Designing a minibinder against CheW

The target is CheW from Halobacteroidaceae, an adaptor protein of bacterial chemotaxis. The site considered here spans strands, loops and short helical stretches.

Target sequence: MNQLQSKGIVTDLELVIFRLNQKEYGVKVLETQEIIEMQEITRVPNVPKFIRGIINLRGQIIPTIDLKKRFNLKESKKPIEERIIIVEAEGNKVGIVVDEVIEILDLSNKQISPSVKINREINEKYLKKVFKFKDRSLILLNLTPILSPDKIKEVGLNNVQKD

Starting binder, 63 residues: QERLTPTQSFSPLGPVILDHMIENGMDTSGWPPEPAPPATEESRRRIRAYFRRFYGRRGRRRR

Modelled complex:
């Protein structure tokens, strides 16, 4: 099938939707490089606990983040189909480990409404938007602060940063 | 004293990860990863192809 059947759809927000525990989250497709099945993650001692470790992806060493630990969420049930979503942050690749990858949603601003519910489980700095789409409550993530551990800055990462 | 360049540092975590690799005698040739290109039509196609493969695999469906 070489024909486009999109019918000229205009998309204001294009998201990869995934699940952590019982809630649905999204990251922008424009921030996403690829989605891979779980592979061996090598643990790295002496890093913040939200760093699950590193993986070797086609010869490149990529760090991986445990989002549930990053958000200080309880572990509920063992995930059935964990996946790694490779995202881009400031030109660098980072893997985020999620419980399940659900779908891609192509949305216009007319199709979403603001959520009146406040998410009190996750620090607001990690969230760009909490909204409803049909009967689903969705949380759009803000990747920049998710990938920038404040505690590491306090321990001296500023010493390796050049002005 | 040796300093890290921005391309060798992966956000605030890069120096910590690099130090661990060195301390444990790990091969550092895969570090740092090549810079991620900006998202492109190829990136979109790759992401959408993942869902097509997943949907068609063994007749399983994901919602």
């Amino acid at each position: 099938m070489n024909q486009l059947q999109s019918k000229g759809i205009v998309t204001d927000l294009e998201l990869v939707i995934f699940r952590l525990n019982q809630k649905e989250y999204g990251v922008k497709v424009l921030e996403t490089q690829e989605i891979i099945e779980m592979q061996e993650i090598t643990r790295v001692p002496n890093v913040p606990k939200f760093i699950r470790g590193i993986i070797n992806l086609r010869g490149q060493i990529i760090p991986t983040i445990d989002l549930k630990k990053r958000f200080n969420l309880k572990e509920s049930k063992k995930p059935i189909e964990e996946r790694i979503i490779i995202v881009e942050a400031e030109g660098n690749k980072v893997g985020i480990v999620v419980d399940e990858v659900i779908e891609i949603l192509d949305l216009s601003n007319k199709q979403i409404s603001p959520s009146v519910k406040i998410n009190r489980e996750i620090n607001e700095k990690y969230l760009k938007k909490v909204f409803k789409f049909k009967d689903r409550s969705l949380i759009l993530l803000n990747l920049t602060p998710i990938l920038s551990p404040d505690k590491i800055k306090e321990v001296g990462l500023n010493n390796v940063q050049k002005d | 004293q040796e300093r890290l360049t921005p391309t060798q540092s992966f956000s605030p975590l890069g120096p910590v990860i690099l130090d661990h690799m060195i301390e444990n005698g790990m091969d550092t040739s895969g570090w740092p990863p090549e810079p991620a290109p900006p998202a492109t039509e190829e990136s979109r196609r790759r992401i959408r192809a993942y869902f097509r493969r997943f949907y068609g695999r063994r007749g399983r469906r994901r919602r």

All structures and outcomes below are predictions from a structural model, plausible but untested by experiment. Target residues, singly or in a series, are labelled CheW; all others are the binder's. Each variant is built on the template, meaning the best design so far.

1. Q: The starting design has no reliable placement on CheW, and so no assignable contacts. Assume the loop changes Arg3Gln/Ala39Tyr are introduced. Is binding predicted to drop? A: No, it is predicted to stay about level. Removing a charge and adding a ring leaves the placement uncertain, and the template stays.

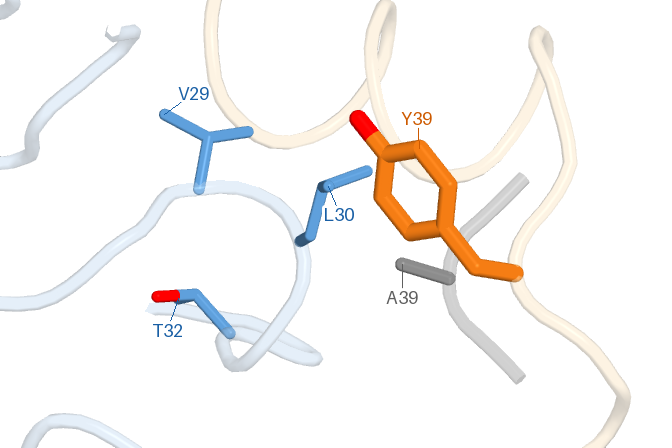
Ala39Tyr near CheW Val29, Leu30 and Thr32, with the old side chain gray, the new one orange and target residues blue. Here and below, any dashes link polar atoms that lie close in one sampled model; some don't hold up in repeat predictions, and the text doesn't count them.

2. Q: Val16Ala/Trp31Tyr shrinks one side chain in helix 1 and another in a loop, neither with known partners. The claim is that it beats the template. Agree or disagree? A: Disagree; predicted binding is about equal. No dependable interface emerges, and neither change is kept.

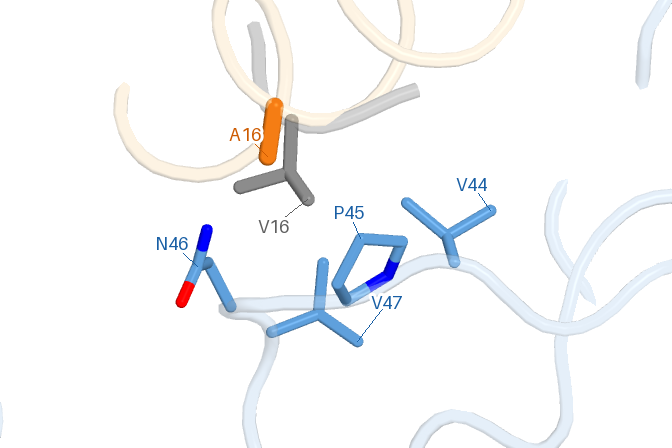
Val16Ala near CheW Val44, Pro45, Asn46 and Val47, with the old binder overlaid on the new pose.

3. Q: Pro12Met/Pro35Glu/Arg60Ser alters helix 1 and two loop positions of the still unplaced binder. Better, worse or equivalent? A: Roughly equivalent, by prediction. There are again no trustworthy contacts to interpret, and the starting design remains the template.

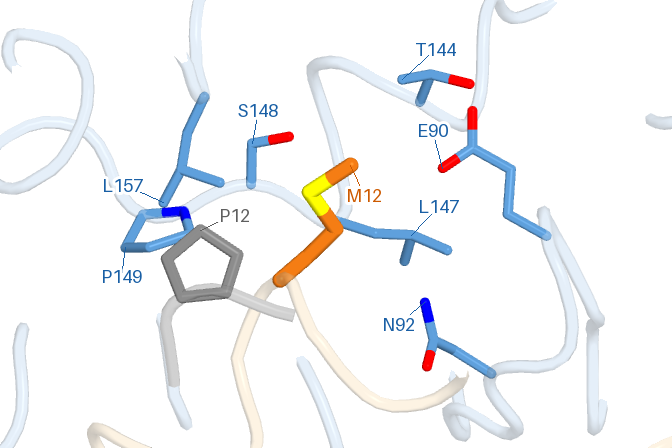
Pro12Met near CheW Glu90, Leu147, Pro149 and Leu157.

4. Q: Ser9Phe/Pro12Arg replaces two helix 1 residues without established contacts. Is it affinity-enhancing, affinity-reducing or neutral? A: It is predicted to be strongly affinity-enhancing. The binder now takes a definite position: Phe9 nestles among CheW Pro48, Phe50, Ile51, Pro149 and Val155, while Arg12 rests against CheW Leu157. The ring plausibly anchors the helix in this hydrophobic patch, and removing proline may steady the helix, though neither effect is isolated. This becomes the template.

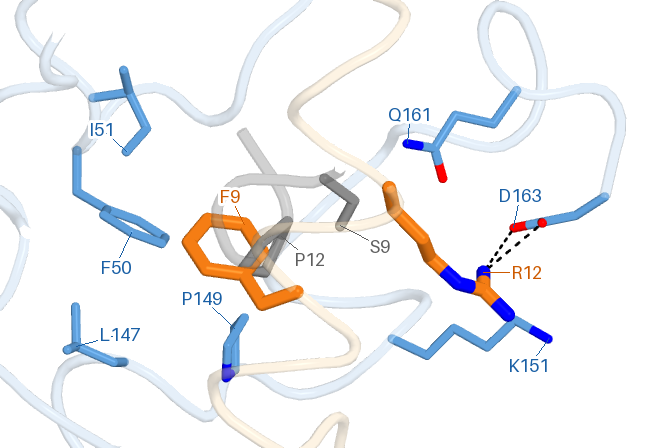
Ser9Phe/Pro12Arg near CheW Phe50, Ile51 and Pro149, with the old binder overlaid on the new pose.

5. Q: In helix 1, Pro6 touches CheW Glu90, Thr144 and Leu147, while His20 meets CheW Val44 and Pro45 and hydrogen-bonds to the CheW Arg43 backbone. In helix 2, Arg44 pairs with CheW Glu14 and touches CheW Val29; Ala49 has no regular partner. Does Pro6Val/His20Phe/Arg44Leu/Ala49Arg favour binding or disfavour it? A: It favours it, in the model. Val6 adds CheW Ala89 and Asn92, plus a backbone hydrogen bond to CheW Glu90. Phe20 covers CheW Thr42, Val44 and Pro45, Leu44 meets CheW Leu4 and Val10, and Arg49 stays free. Elsewhere, Arg3 gains a salt bridge to CheW Asp150. Hydrophobic packing may outweigh the lost polar bonds. All four changes carry forward.

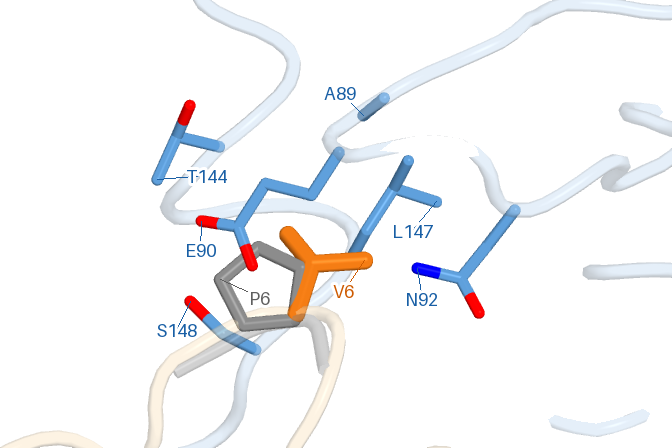
Pro6Val near CheW Ala89, Glu90, Asn92, Thr144 and Leu147.

6. Q: In the loop between the helices, Pro33 leans on CheW Gln60, and Pro37's backbone hydrogen-bonds to CheW Gln33. Assume Pro33Ala/Pro37Asn is introduced. Is binding predicted to drop? A: Yes, it is predicted to drop. Both contacts survive, but hydrogen bonds from Thr7 to CheW Asn92 and from Ala39 to CheW Asn2 disappear. The prolines may hold the loop in shape, and the template keeps them.

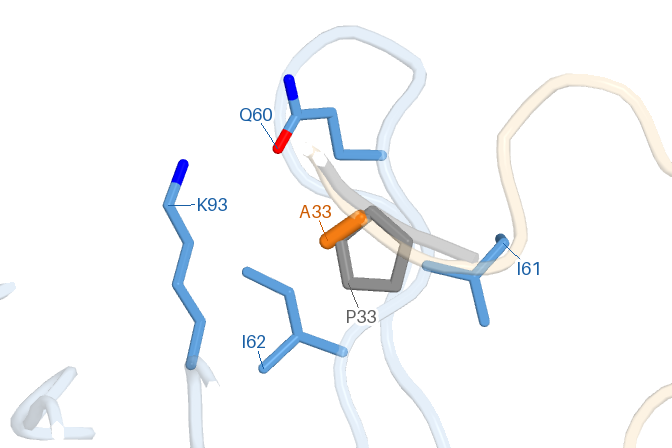
Pro33Ala near CheW Gln60, Ile61, Ile62 and Lys93.

7. Q: Val16 in helix 1 contacts CheW Asn46 and Val47. In the loop, Met26 grazes CheW Ile54, Glu34's backbone bonds to CheW Gln60, and Ala36 lies against CheW Glu88 and Lys93, bonding backbone to backbone with CheW Gly91. The claim is that Val16Arg/Met26Phe/Glu34Leu/Ala36Leu improves the template. Agree or disagree? A: Disagree; predicted binding is far worse. The binder can no longer be placed reliably. Crowding at position 16 or 36 is a possible cause, and nothing is kept.

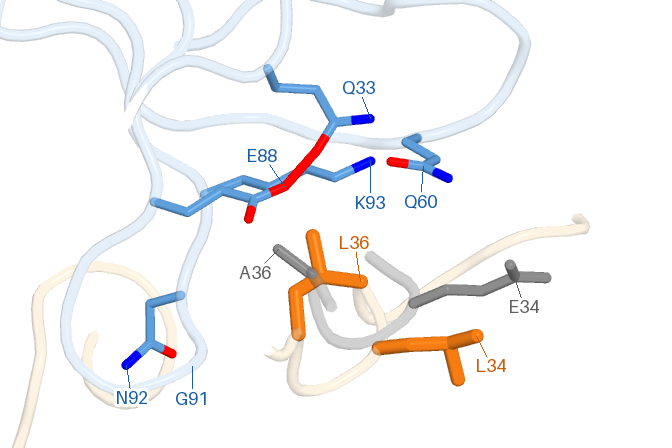
Glu34Leu/Ala36Leu near CheW Gln60, Glu88, Gly91 and Lys93.

8. Q: Phe9 occupies its hydrophobic patch. In helix 2, Ser43 touches CheW Gln33, and Phe51 covers CheW Ile35, Val101, Glu103 and Ile104. Evaluate Phe9Arg/Ser43Lys/Phe51Met: better, worse or equivalent? A: A much worse binder is predicted, with no dependable docking. Burying arginine's charge among nonpolar groups is probably costly, though the other changes may contribute. The template stands.

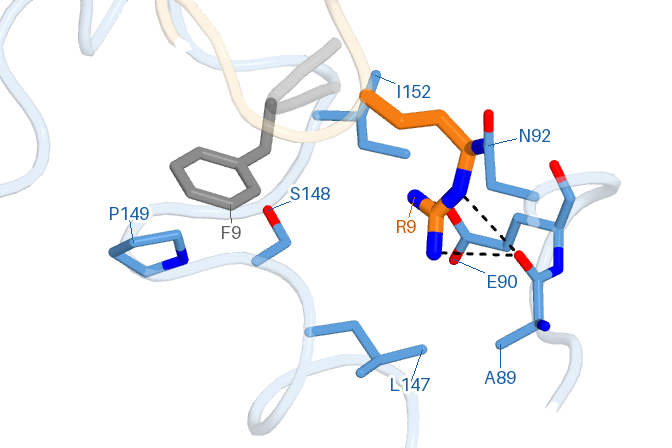
Phe9Arg near CheW Leu147, Pro149 and Ile152.

9. Q: Phe10 in helix 1 contacts CheW Pro63, Asn92 and Val94. In helix 2, Glu41 pairs with CheW Lys7, and Tyr50 lies on CheW Ile35, Val101 and Arg83, hydrogen-bonding to the last. Does Phe10Val/Glu41Lys/Tyr50Pro class as affinity-enhancing, affinity-reducing or neutral? A: Strongly affinity-reducing, as computed. Lys41 forms salt bridges with CheW Glu14 and Asp106, but Val10 retains only CheW Asn92, and Pro50 has no lasting contact. Losing two rings, with proline possibly distorting the helix, likely outweighs the new pairings. The variant is set aside.

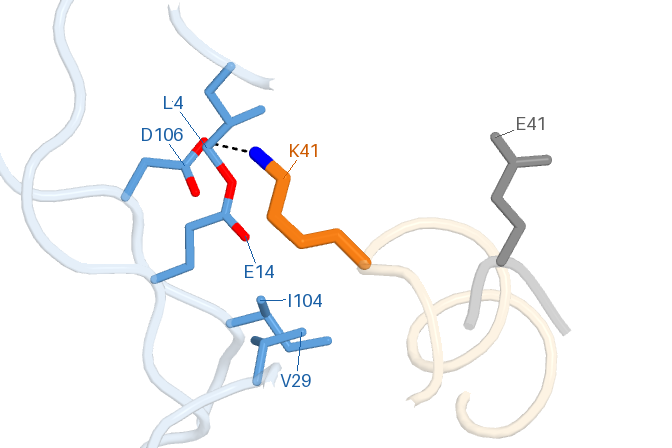
Glu41Lys near CheW Glu14 and Asp106, with the old binder overlaid on the new pose.

10. Q: Arg3 in the opening loop pairs with CheW Asp150, touches CheW Pro145 and Ser148, and sits near the like-charged CheW Lys125. Phe10 contacts CheW Pro63, Asn92 and Val94, and Pro35 brushes CheW Gly91. Does Arg3Gln/Phe10His/Pro35Asn favour binding or disfavour it? A: It is predicted to disfavour it heavily. Gln3 touches CheW Asp150 without a salt bridge, His10 keeps the ring's neighbours and bonds to the CheW Lys93 backbone, and Asn35 remains peripheral. Glu34 and Ala39 lose backbone bonds. A more polar ring may suit position 10 poorly, but the cause is unresolved. The template is unchanged.

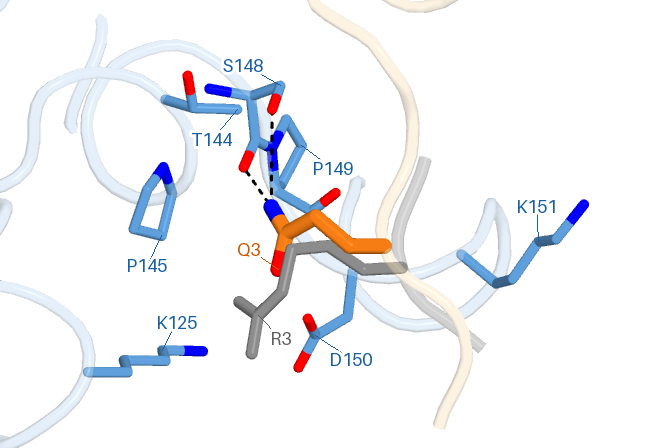
Arg3Gln near CheW Lys125, Pro145, Ser148 and Asp150.

11. Q: Gln1 skims CheW Lys153, Glu34 and Ala36 tie the loop to CheW Gln60 and Gly91, and Ile47 in helix 2 presses on CheW Thr32 and Ile104. Assume Gln1Phe/Glu34Gln/Ala36Phe/Ile47Arg is introduced. Is binding predicted to drop? A: Yes, a drop is predicted, and the binder shifts. Phe1 finds no steady partner, while Gln34 adds a backbone bond to CheW Lys93. Phe36 touches more surface but loses the CheW Gly91 bond, and Arg47 trades packing for hydrogen bonds to the backbone of CheW Leu30 and Thr32. The larger side chains may displace a better fit. None is retained.

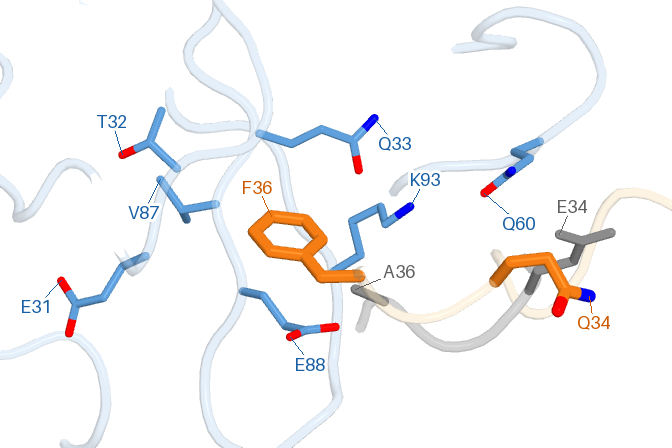
Glu34Gln/Ala36Phe near CheW Gln33, Gln60, Glu88 and Lys93.

12. Q: Glu2 in the opening loop holds CheW Lys151 by a salt bridge and a backbone bond. Val6 touches CheW Ala89, Glu90, Asn92, Thr144 and Leu147. The claim is that Glu2Ser/Val6Gln outdoes the template. Agree or disagree? A: Disagree; modelled binding is far weaker. Ser2 keeps only the backbone bond, Gln6 loses CheW Asn92 and Thr144, and Thr7 loses its hydrogen bonds. Lost charge pairing and a poorer fit at position 6 may both matter. The template holds.

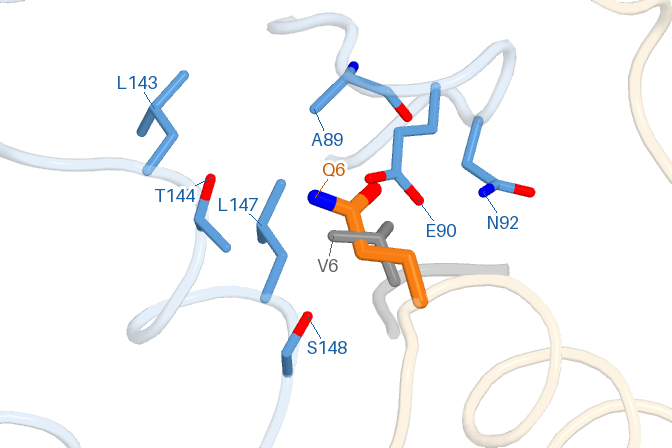
Val6Gln near CheW Ala89, Glu90, Thr144 and Leu147.

13. Q: The binder's Leu4 lies against CheW Lys151, with backbone bonds to CheW Ser148 and Pro149. Glu34 and Ala36 bond to CheW Gln60 and Gly91. Is the loop variant Leu4Ala/Glu34Leu/Ala36Gly affinity-enhancing, affinity-reducing or neutral? A: Sharply affinity-reducing, by prediction. Ala4 touches only CheW Ile152, and the backbone bonds of Leu34 and Gly36 go instead to CheW Lys93 and Glu88. The smaller residues may let both loops slip out of register. These changes are dropped.

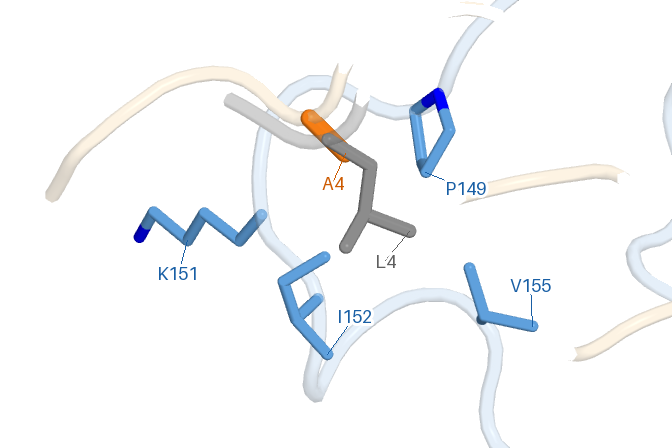
Leu4Ala near CheW Pro149, Lys151, Ile152 and Val155.

14. Q: Leu13 in helix 1 touches CheW Val47. Arg46 in helix 2 forms a salt bridge with CheW Glu34, close to the positive CheW Arg58. Does Leu13Phe/Arg46Ala favour binding or disfavour it? A: It greatly disfavours it, in the model. Phe13 also reaches CheW Pro48 and Leu157, but Ala46 merely grazes CheW Gln33, and Arg3, Leu4 and Val6 lose contacts. The missing bridge probably hurts, and the ring may nudge helix 1. The template stays.

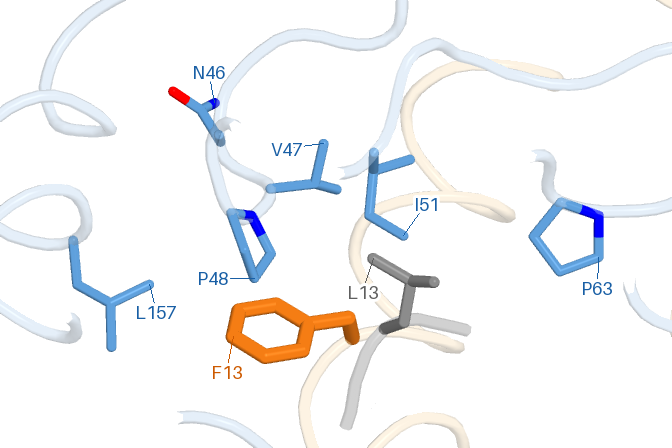
Leu13Phe near CheW Val47, Pro48 and Leu157.

15. Q: Thr7, early in helix 1, hydrogen-bonds to CheW Glu90 and Asn92. Tyr55 in helix 2 brushes CheW Ile102, and Arg60 in the tail is unengaged. Does Thr7Pro/Tyr55Phe/Arg60Gly favour binding or disfavour it? A: It is predicted to favour it. Pro7 only skims CheW Glu90, Phe55 still brushes CheW Ile102, and Gly60 is free. Phe10 gains CheW Leu147 and Phe54 gains CheW Glu37, yet Thr7's bonds and Arg3's salt bridge vanish. The contacts do not readily explain the gain, although proline can suit a helix's first turn. This becomes the template.

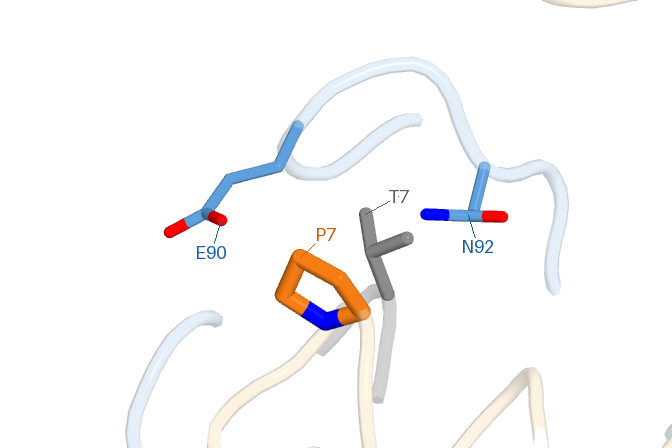
Thr7Pro near CheW Glu90 and Asn92.

16. Q: Phe20 covers CheW Thr42, Val44 and Pro45, and loop residue Trp31 covers CheW Ile61 and Pro63. Ala36 fits against CheW Glu88 and Lys93, and Ile47 against CheW Thr32 and Ile104. Assume Phe20Trp/Trp31Glu/Ala36Tyr/Ile47His is introduced. Is binding predicted to drop? A: Yes, it is predicted to drop steeply, and the placement becomes uncertain. Polar groups at 31 and 47 or extra bulk at 20 and 36 could be responsible. Nothing carries forward.

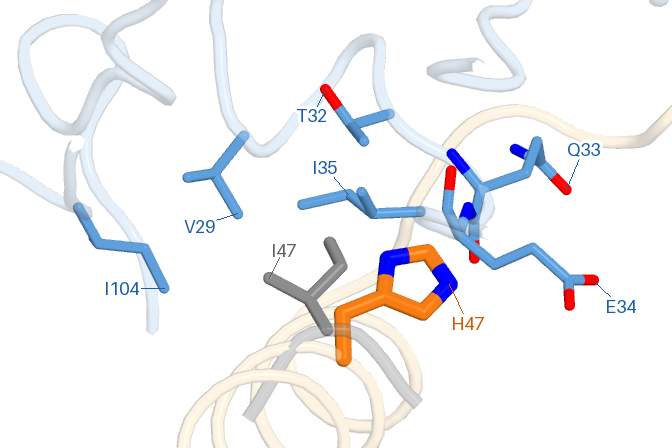
Ile47His near CheW Thr32, Ile35 and Ile104, with the variant overlaid on the template's pose.

17. Q: Pro7 skims CheW Glu90, loop residue Pro38 lightly touches CheW Leu30, Gln33 and Glu88, and Arg46 pairs with CheW Glu34. The claim is that Pro7Glu/Pro38Met/Arg46Glu surpasses the template. Agree or disagree? A: Disagree; it is expected to bind worse. Glu7 has no stable partner, Met38 reaches CheW Asn2, and Glu46 hardly meets CheW Gln33 and Glu34. Placing acids beside acidic target residues is a likely penalty. The template is retained.

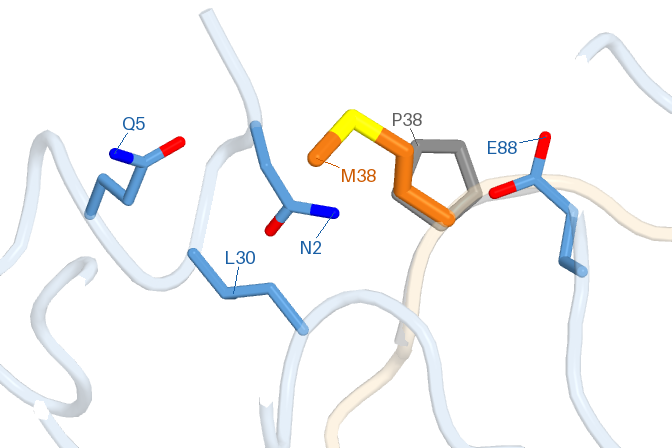
Pro38Met near CheW Asn2, Gln5, Leu30 and Glu88.

The best design overall is variant 15, which carries Pro6Val/Thr7Pro/Ser9Phe/Pro12Arg/His20Phe/Arg44Leu/Ala49Arg/Tyr55Phe/Arg60Gly. Its interface is confidently modelled, and its predicted binding is far better than the start's.

Final sequence: QERLTVPQFFSRLGPVILDFMIENGMDTSGWPPEPAPPATEESLRRIRRYFRRFFGRRGGRRR

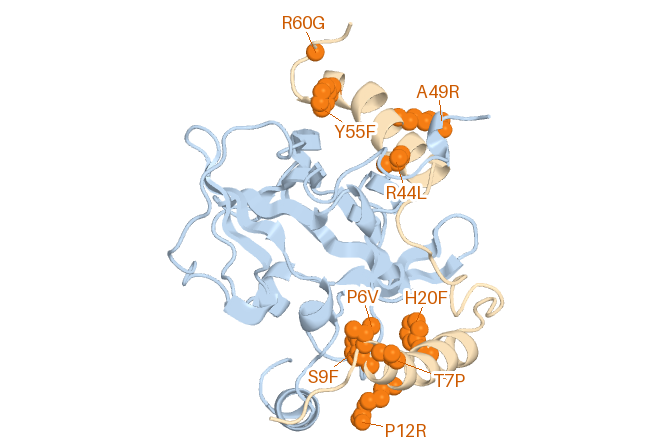
The final complex, with CheW pale blue, the binder pale orange and side chains that differ from the start as orange spheres.

What does CheW want from a binder? The predictions favour a hydrophobic face on helix 1: Phe9 in the patch around CheW Phe50 and Ile51, compact Val6, and rings at 10 and 20. On helix 2 they favour aliphatic Leu44 and Ile47, with aromatic Tyr50 and Phe51 over CheW Ile35 and Val101. Favoured charges pair Glu2 with CheW Lys151 and Arg46 with CheW Glu34. The loops fare best with hydrophobic Leu4 and Trp31, prolines at 33 and 37, and alanine at 36.

Because changes came in groups, these individual preferences are inferences. The predictions argue against polar groups on the hydrophobic faces, proline within helix 2, loss of the positive charge at 46, and either bulk or glycine at 36, even when such changes bring new contacts.